Interviewer: The target is NrdR, a transcriptional repressor from Actinomycetes, with this sequence: MRCLFCRSDDTKVIDSRTSEDGISIRRRRECQLCKRRFSTLETASLTVIKRNGTSEPFRREKVVTGVHKACQGRPVTKADLAVLAQRVEESLRASGNSQVDSNDIGLAILPELLRLDQVAYIRFASVYQDFDSLEDFSRAVERLKNQ

The starting design is a 71-residue minibinder: DEEDEEIEEAILGEGFIDELSKLAKEMKSIKKRAKRSGGEEGKKLLKELKKLKRKMYRFLKVARRMFKDPL

Co-folded model of the target and the binder:
């Protein structure tokens, strides 16, 4: 990795520690040219491909804000949504893909949202499921009534 | 639109799932009957099914607008 200070490519890892969640590695590096030290965090890549074709890193906070409106008037707390966003991230990373689109994220949100609130679930599903046929939407509603 | 406002109130209301379930069951029932019927009865049932489909599509359109994709 290139030194942050002098841009030399000659840097050494002098310490590595796995994070408490087991999915990140914190490293301490030393530049062999300027002898300055810096820390890096290594995580599996997860990027979101937006509908306009641009990309951005996955952020749990965007999941929370994305479902918040569907939860309007429902007994769903911010803590509930934080847990939901964590489970969504875990689900997306478990696929092994480094890139996802907004539809993949929406589909990952649905089962977690169903566990929290059936009304919020169906509100959100109206946006993210491709209901090209009313039969698909009707089946989703009937499953909620039958559990 | 006044119809859209009524649909928005329904979507936010506690009876939302019940209203959708009733509509879906009615569509399913009429679809089965239309398959078995011919002639004028079959045409009547298909016309009624089309009305129910438009109502369901209106709910979906309003819901999608209310819960626009922020992702």
């Amino acid at each position: 990795m290139r030194c942050l200070f002098c841009r030399s490519d000659d840097t050494k890892v002098i310490d590595s520690r796995t994070s408490e969640d087991g999915i990140s590695i914190r490293r301490r590096r030393e530049c062999q040219l300027c002898k300055r030290r810096f820390s890096t965090l290594e995580t599996a890549s997860l990027t979101v491909i937006k509908r306009n074709g641009t990309s951005e890193p996955f952020r749990r906070e965007k999941v929370v804000t994305g479902v918040h409106k569907a939860c309007q008037g429902r007994p769903v707390t911010k803590a509930d949504l934080a847990v939901l966003a964590q489970r969504v991230e875990e689900s997306l990373r478990a696929s092994g893909n480094s890139q996802v689109d907004s539809n993949d994220i929406g589909l990952a949100i649905l089962p977690e949202l169903l566990r929290l609130d059936q009304v919020a679930y169906i509100r959100f599903a109206s946006v993210y499921q491709d209901f090209d046929s009313l039969e698909d939407f009707s089946r989703a509603v009937e499953r909620l009534k039958n559990q | 639109d006044e119809e859209d406002e009524e649909i928005e109130e329904a979507i936010l209301g506690e009876g939302f799932i019940d209203e959708l379930s009733k509509l879906a069951k009615e569509m399913k029932s009429i679809k089965k009957r239309a398959k078995r019927s011919g002639g004028e009865e079959g045409k009547k049932l298909l016309k009624e099914l089309k009305k129910l489909k438009r109502k369901m599509y209106r709910f979906l359109k309003v819901a999608r607008r209310m819960f626009k994709d922020p992702l």

What is the site like?

Designer: It is mostly helical, mixing nonpolar side chains such as the target's Val119, Phe124 and Phe137 with charged ones such as Arg123 and Glu142. Every structure and effect on binding here is a computed estimate, and none is measured.

Interviewer: Round one makes Leu60Ile in the binder's third helix. What does the leucine touch?

Designer: That is unknown, since the starting design has no reliable pose. The substitution is expected to make little difference. The variant is just as hard to place, so the start remains the parent, the design we build on.

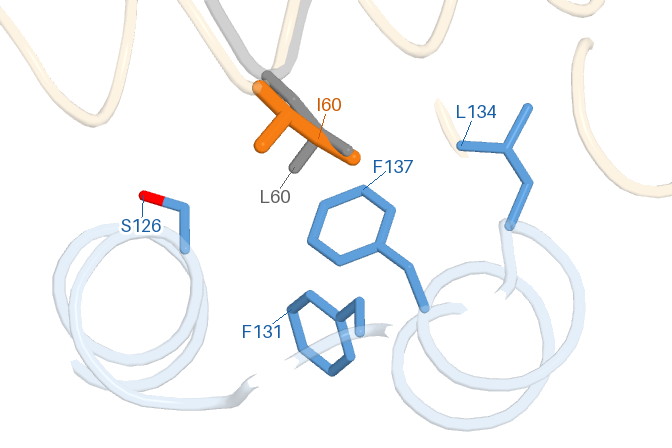
Leu60Ile near the target's Ser126 and Phe137, with the old side chain gray, the new one orange and target residues blue. In every panel, a dashed line is a polar contact in that particular model; the description keeps to bonds found in a majority of the models.

Interviewer: What about Glu14Pro and Pro70Met in loops, with Ala63Leu in helix three?

Designer: Again, the old residues have no known contacts. The set is expected to help and becomes the parent. Leu63 rests on the target's Arg123, Ser126 and Phe137, and Met70 on its Gly66, Lys69, Ala70, Phe124, Val127 and Tyr128. Pro14 makes no lasting contact. Added nonpolar surface may settle the pose, though no single substitution can take the credit.

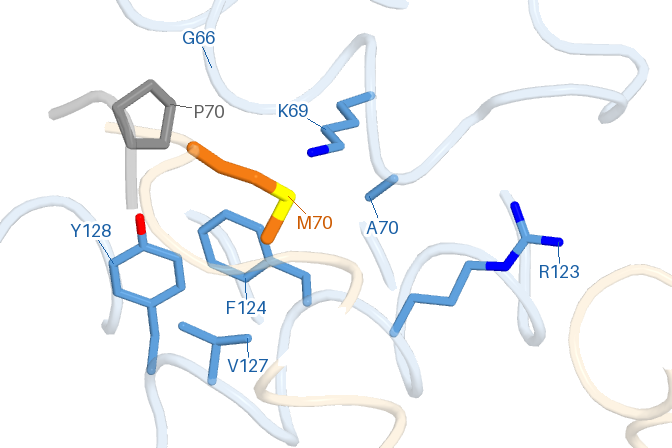
Pro70Met with the target's Lys69, Phe124, Val127 and Tyr128.

Interviewer: Lys25Gln removes a charge from helix two. Does that matter?

Designer: The lysine only grazes the target's Glu142, and no real change is expected. Glutamine grazes it too, so the charge probably contributes little. The parent stays.

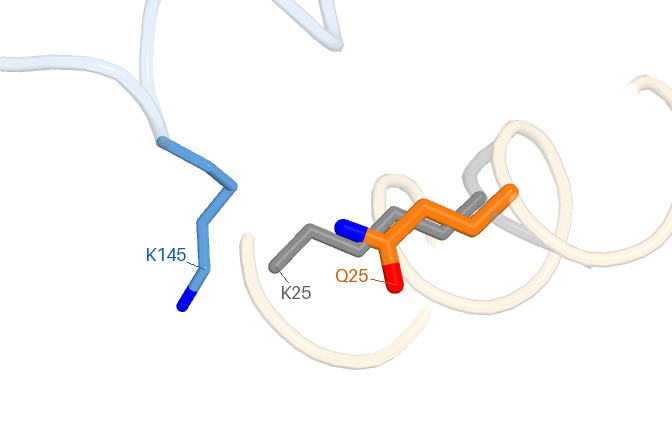
Lys25Gln near the target's Lys145.

Interviewer: And Lys25His, Tyr57Val and Leu60Tyr together?

Designer: Besides that grazing lysine, Tyr57 lies against the target's Leu134, and Leu60 against its Ser126 and Phe137. The prediction is about level, and the parent is kept. His25 and Val57 keep the same neighbors, while Tyr60 also reaches the target's Phe131 and hydrogen bonds to its Ser126 backbone. There seems to be room for a ring, but no net reward.

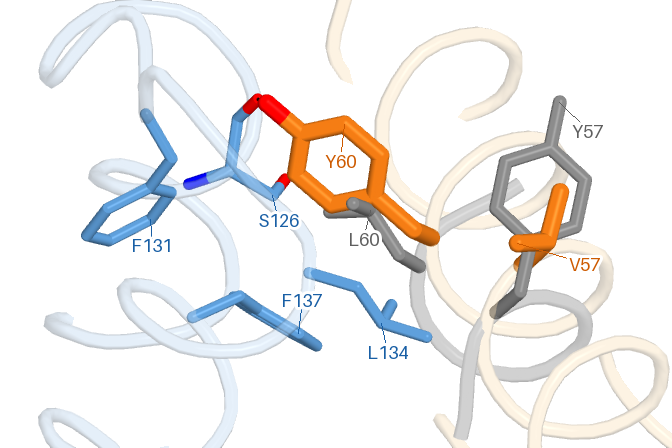
Leu60Tyr and Tyr57Val with the target's Ser126, Phe131, Leu134 and Phe137.

Interviewer: Next come Leu60Phe, Arg64Glu and Phe67Val, all in helix three.

Designer: Leu60 sits as before. Arg64 hydrogen bonds to the target's Ser126 backbone and leans on its Val127, while Phe67 covers the target's Lys69, Ala70 and Arg123. This is expected to hurt badly, leaving no dependable pose. Since position 60 tolerates tyrosine, I suspect the reversed charge or the lost ring.

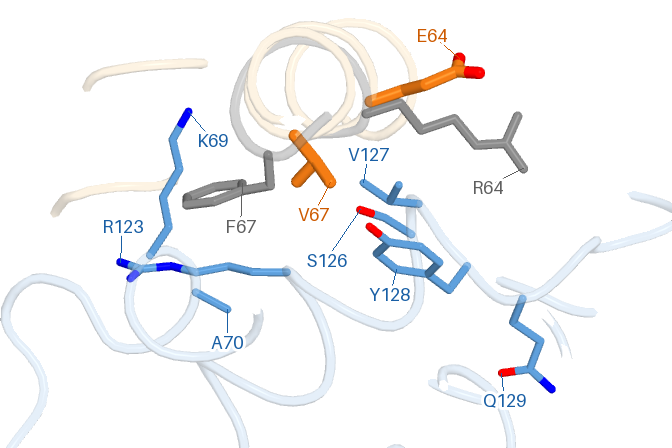
Phe67Val and Arg64Glu, overlaid on the parent's pose, with the target's Lys69, Arg123 and Ser126.

Interviewer: How do Tyr57Phe, Phe67Leu and Met70Ala fare?

Designer: They replace the contact with the target's Leu134 and two broad contacts around its Lys69 and Ala70. They are expected to hurt greatly, and the binder can no longer be placed. Shrinking two nearby side chains plausibly removes too much packing.

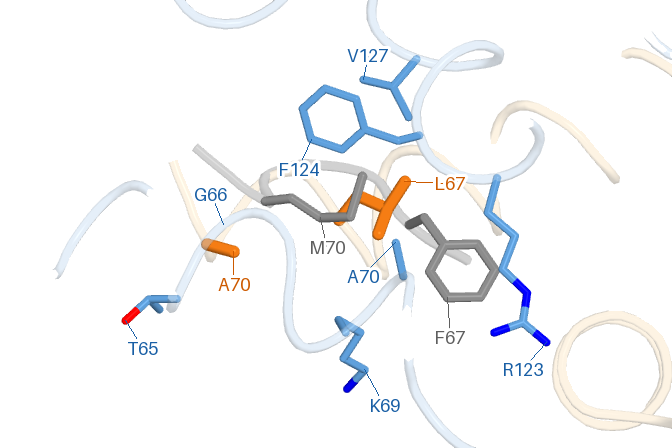
Met70Ala and Phe67Leu with the target's Lys69, Ala70, Arg123 and Phe124.

Interviewer: What happens with Leu71Tyr, at the binder's tip?

Designer: Leu71 nestles among the target's Ile105, Ile109, Phe124 and Tyr128, and its backbone hydrogen bonds to Tyr128. Predicted binding hardly moves, so the parent stands. Tyrosine shifts to the target's Val48, Glu56 and Lys62, keeps Ile105, and hydrogen bonds with Arg59 and Ser102. It apparently trades one set of contacts for a comparable one.

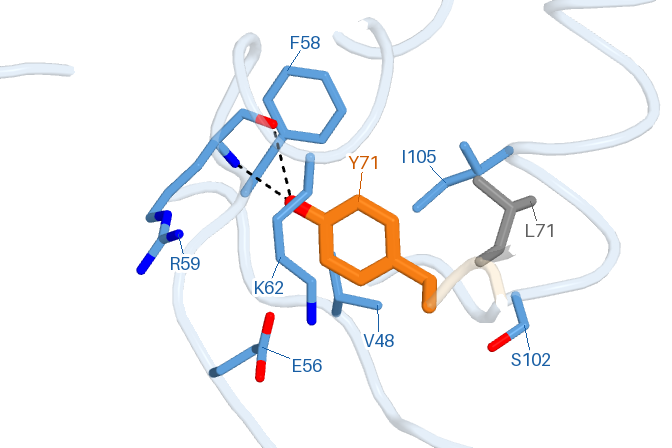
Leu71Tyr with the target's Val48, Arg59, Lys62 and Ile105.

Interviewer: Now Arg64Trp, Phe67Met and Lys68Arg?

Designer: Arg64 and Phe67 hold the contacts I described, and Lys68 just brushes the target's Lys69 and Val127. The combination is expected to hurt severely, with no credible pose. Every replacement of Phe67 so far accompanies a large loss, which suggests its ring matters, although it never changes alone.

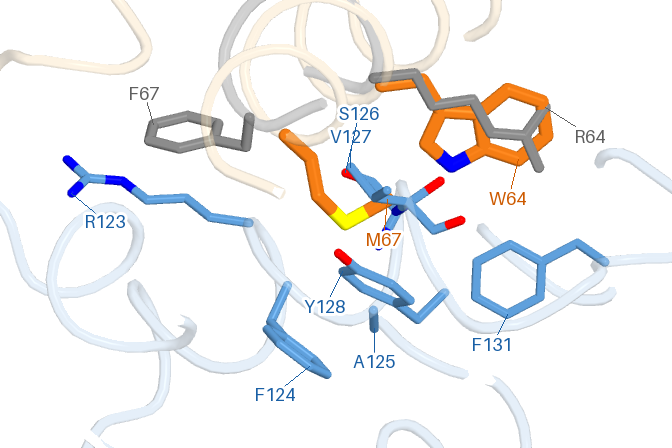
Phe67Met and Arg64Trp, overlaid on the parent's pose, with the target's Arg123, Ser126 and Val127.

Interviewer: What does Ile11Tyr do in helix one?

Designer: Ile11 hydrogen bonds to the target's Arg123 through its backbone. Tyrosine is expected to hurt a great deal, and the pose becomes uncertain. A backbone contact doesn't explain that, but perhaps the ring disturbs the binder's own packing.

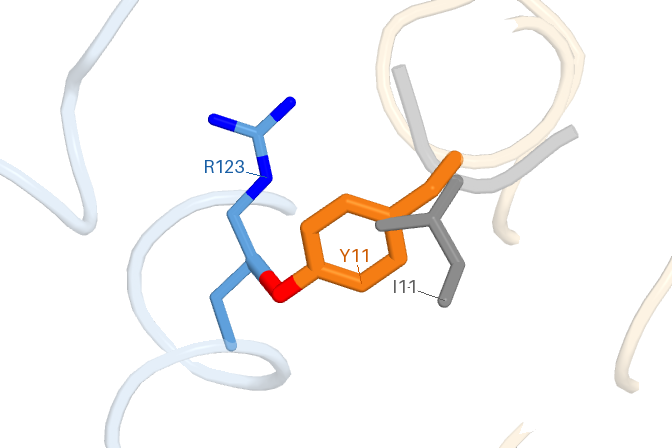
Ile11Tyr beside the target's Arg123.

Interviewer: Then Phe16Tyr, Lys28Arg and Lys53Asn?

Designer: Phe16 contacts the target's Val119 and Ile122, Lys28 forms a salt bridge with its Glu142, and Lys53 lies along its Leu134. These are expected to hurt, and no firm pose emerges. A hydroxyl facing nonpolar residues, or the shorter, uncharged asparagine, could be responsible.

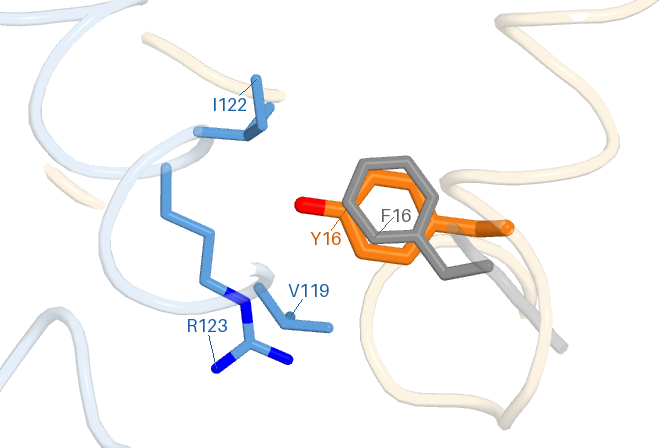
Phe16Tyr with the target's Val119, Ile122 and Arg123.

Interviewer: And Met66Tyr alone?

Designer: The backbone of Met66 hydrogen bonds to the target's Lys69. This too is expected to hurt, leaving the placement unresolved. Tyrosine has the same backbone, so the contact offers no clear reason.

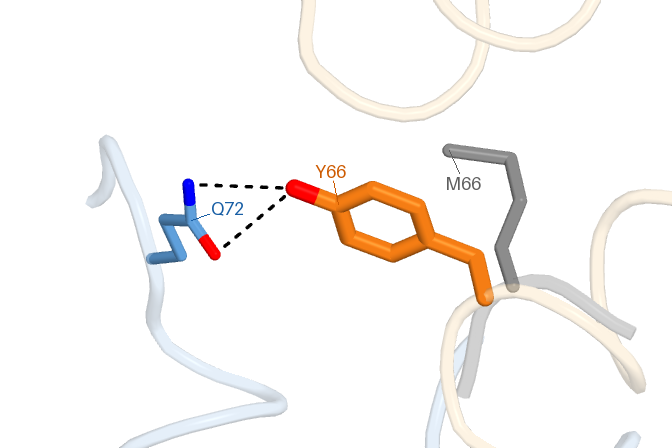
Met66Tyr near the target's Gln72.

Interviewer: Ile17Leu just moves a methyl group in helix two. What follows?

Designer: Ile17 meets the target's Val119, Ile122 and Leu144. Leucine is expected to help greatly, giving a new parent. It now touches the target's Gln118, Val119 and Lys145, while the binder's Lys31 loses a salt bridge to the target's Glu135. The contacts don't account for so large a gain. Leucine may suit the helix better or seat it differently.

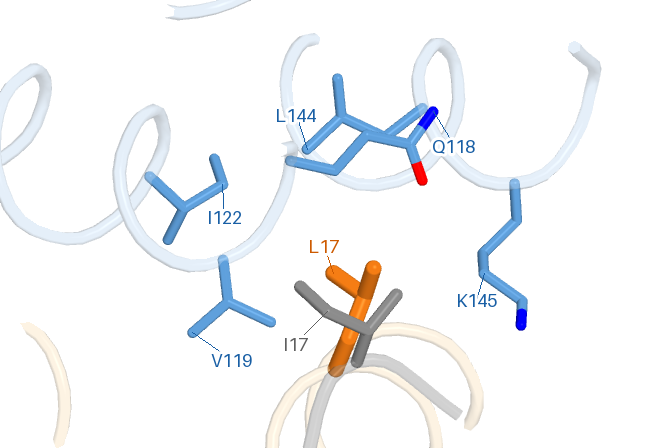
Ile17Leu with the target's Gln118, Val119, Ile122 and Lys145.

Interviewer: On that parent, what about Leu12Arg in helix one?

Designer: Leu12 rests against the target's Gln72. Arginine is expected to hurt sharply. It finds no stable partner, and the binder's Leu71 loses the target's Ile105. A positive charge may be unwelcome so near the target's Arg123.

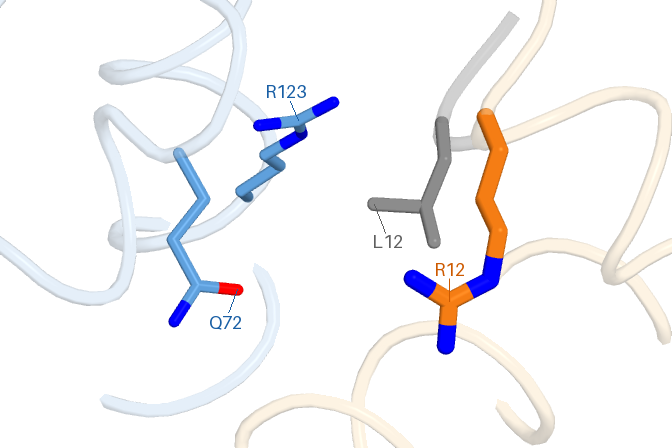
Leu12Arg with the target's Gln72 and Arg123.

Interviewer: How about Leu20Ile, Ser21Glu and Met66Gln?

Designer: Leu20 touches the target's Val141, Ser21 its Lys145, and Met66 has that backbone bond to its Lys69. Together they are expected to hurt heavily. Glu21 gains a salt bridge to the target's Lys145, but the binder's Asp18 loses one. Ile20 moves to the target's Phe137, and Gln66 only skims its Gln72. Helix two may be sitting less well.

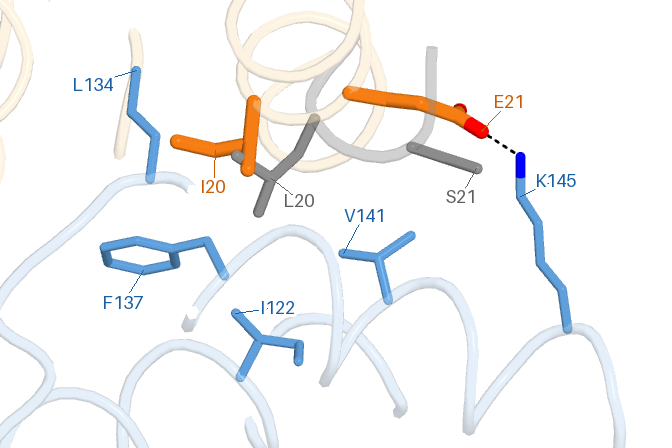
Leu20Ile and Ser21Glu with the target's Phe137, Val141 and Lys145.

Interviewer: What of Leu12Met, Arg64Gln and Met70Asp?

Designer: Leu12 and Arg64 meet the target's Gln72 and Ser126, and Met70 spreads from its Gly66 to its Tyr128. The expected effect is roughly neutral, so the parent remains. Met12 adds the target's Arg123 and Gln64 keeps the hydrogen bond, while Asp70 scarcely reaches the target's Lys50 and Lys62. Either the others compensate, or Met70 matters less than its contacts suggest.

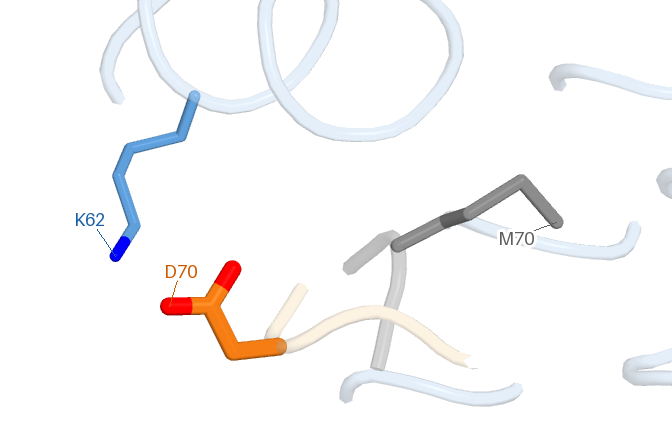
Met70Asp near the target's Lys62, with the old binder overlaid on the new pose.

Interviewer: Now Leu17Phe, Leu20Glu and Leu60Ala?

Designer: These leucines touch, respectively, the target's Gln118, Val119 and Lys145, its Val141, and its Ser126 and Phe137. Replacing them is expected to hurt badly, and no convincing pose survives. Crowding at 17, a charge against nonpolar surface at 20 and a gap at 60 are all plausible causes.

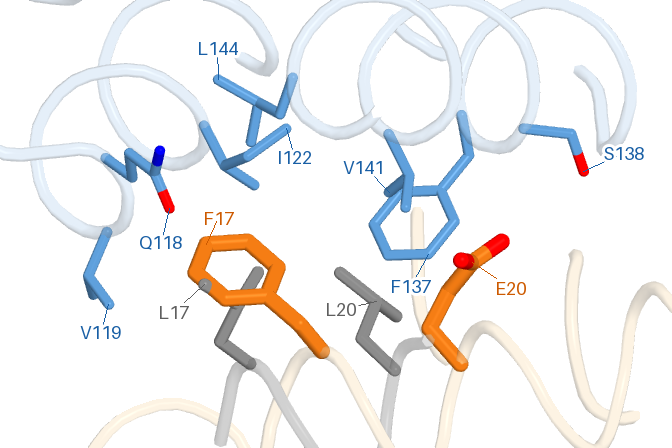
Leu17Phe and Leu20Glu with the target's Val119, Ile122, Phe137 and Val141.

Interviewer: What does Lys53Asp do in helix three?

Designer: In this parent, Lys53 lies along the target's Leu134 and pairs with its Glu135. Aspartate is expected to hurt a lot. It holds neither contact, probably being too short for the leucine and repelled by the glutamate.

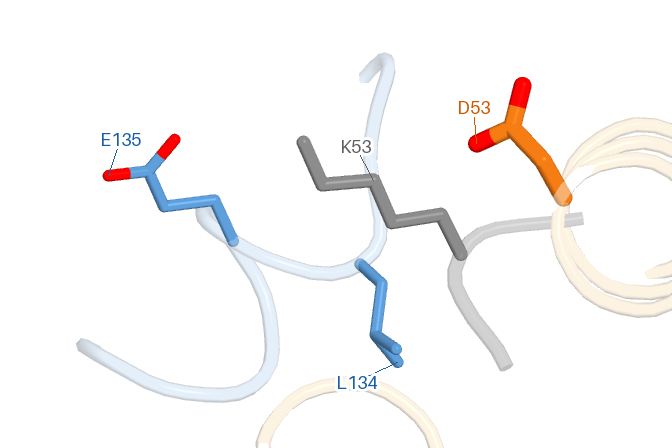
Lys53Asp with the target's Leu134 and Glu135.

Interviewer: And Glu19Val, Lys28Arg and Lys53Arg?

Designer: Glu19 has no regular partner, while the lysines form salt bridges with the target's Glu142 and Glu135. The trio is expected to help and becomes the parent. Both bridges persist, Arg53 still lies along the target's Leu134, and Arg28 and Lys25 now pack against its Glu142. Val19 stays clear of the target. Arginine's broader head may suit these acids, but the credit can't be divided, and Lys28Arg also appears in an earlier losing round.

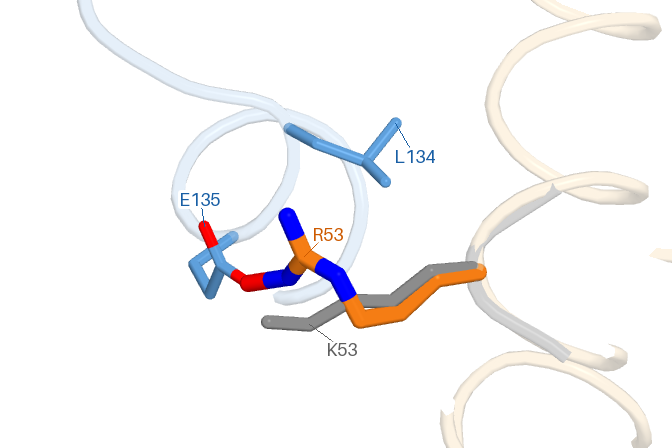
Lys53Arg with the target's Leu134 and Glu135.

Interviewer: Which design is best overall?

Designer: That last parent, which has a confidently modelled interface and is predicted to bind far better than the start. It carries Glu14Pro, Ile17Leu, Glu19Val, Lys28Arg, Lys53Arg, Ala63Leu and Pro70Met.

Its sequence is: DEEDEEIEEAILGPGFLDVLSKLAKEMRSIKKRAKRSGGEEGKKLLKELKKLRRKMYRFLKVLRRMFKDML

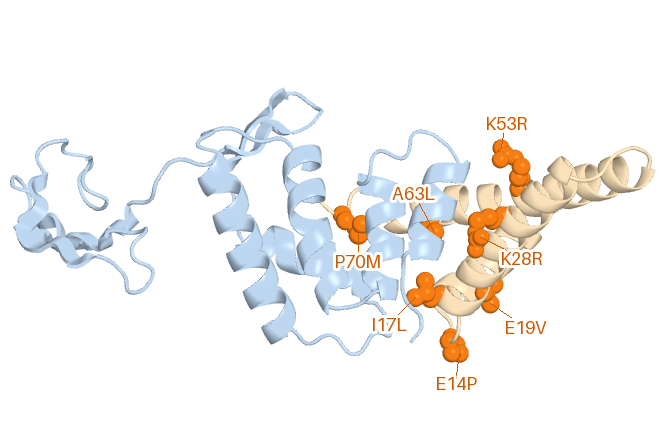
The final complex, with the target pale blue, the binder pale orange and side chains that differ from the start as orange spheres.

Interviewer: So what does this target want from a binder?

Designer: The predictions favor two helices and a tail presenting nonpolar side chains. Leucine at binder position 17 has the clearest support, with Phe16 and Leu20 alongside, facing the target's Val119, Ile122 and Val141. On helix three, Leu60, Leu63 and Phe67 cover the target's Phe137, Ser126, Arg123 and Ala70, and position 64 supplies a hydrogen bond through arginine or glutamine. Met70 and Leu71 reach the target's Phe124 and Tyr128, though both allow alternatives. Long, positive side chains at 28 and 53 suit the target's Glu142 and Glu135.

The predictions argue against aspartate at 53, arginine at 12 and tyrosine at 11 or 66. Less certainly, they discourage replacing Phe67 or putting an acid at 20 or 64.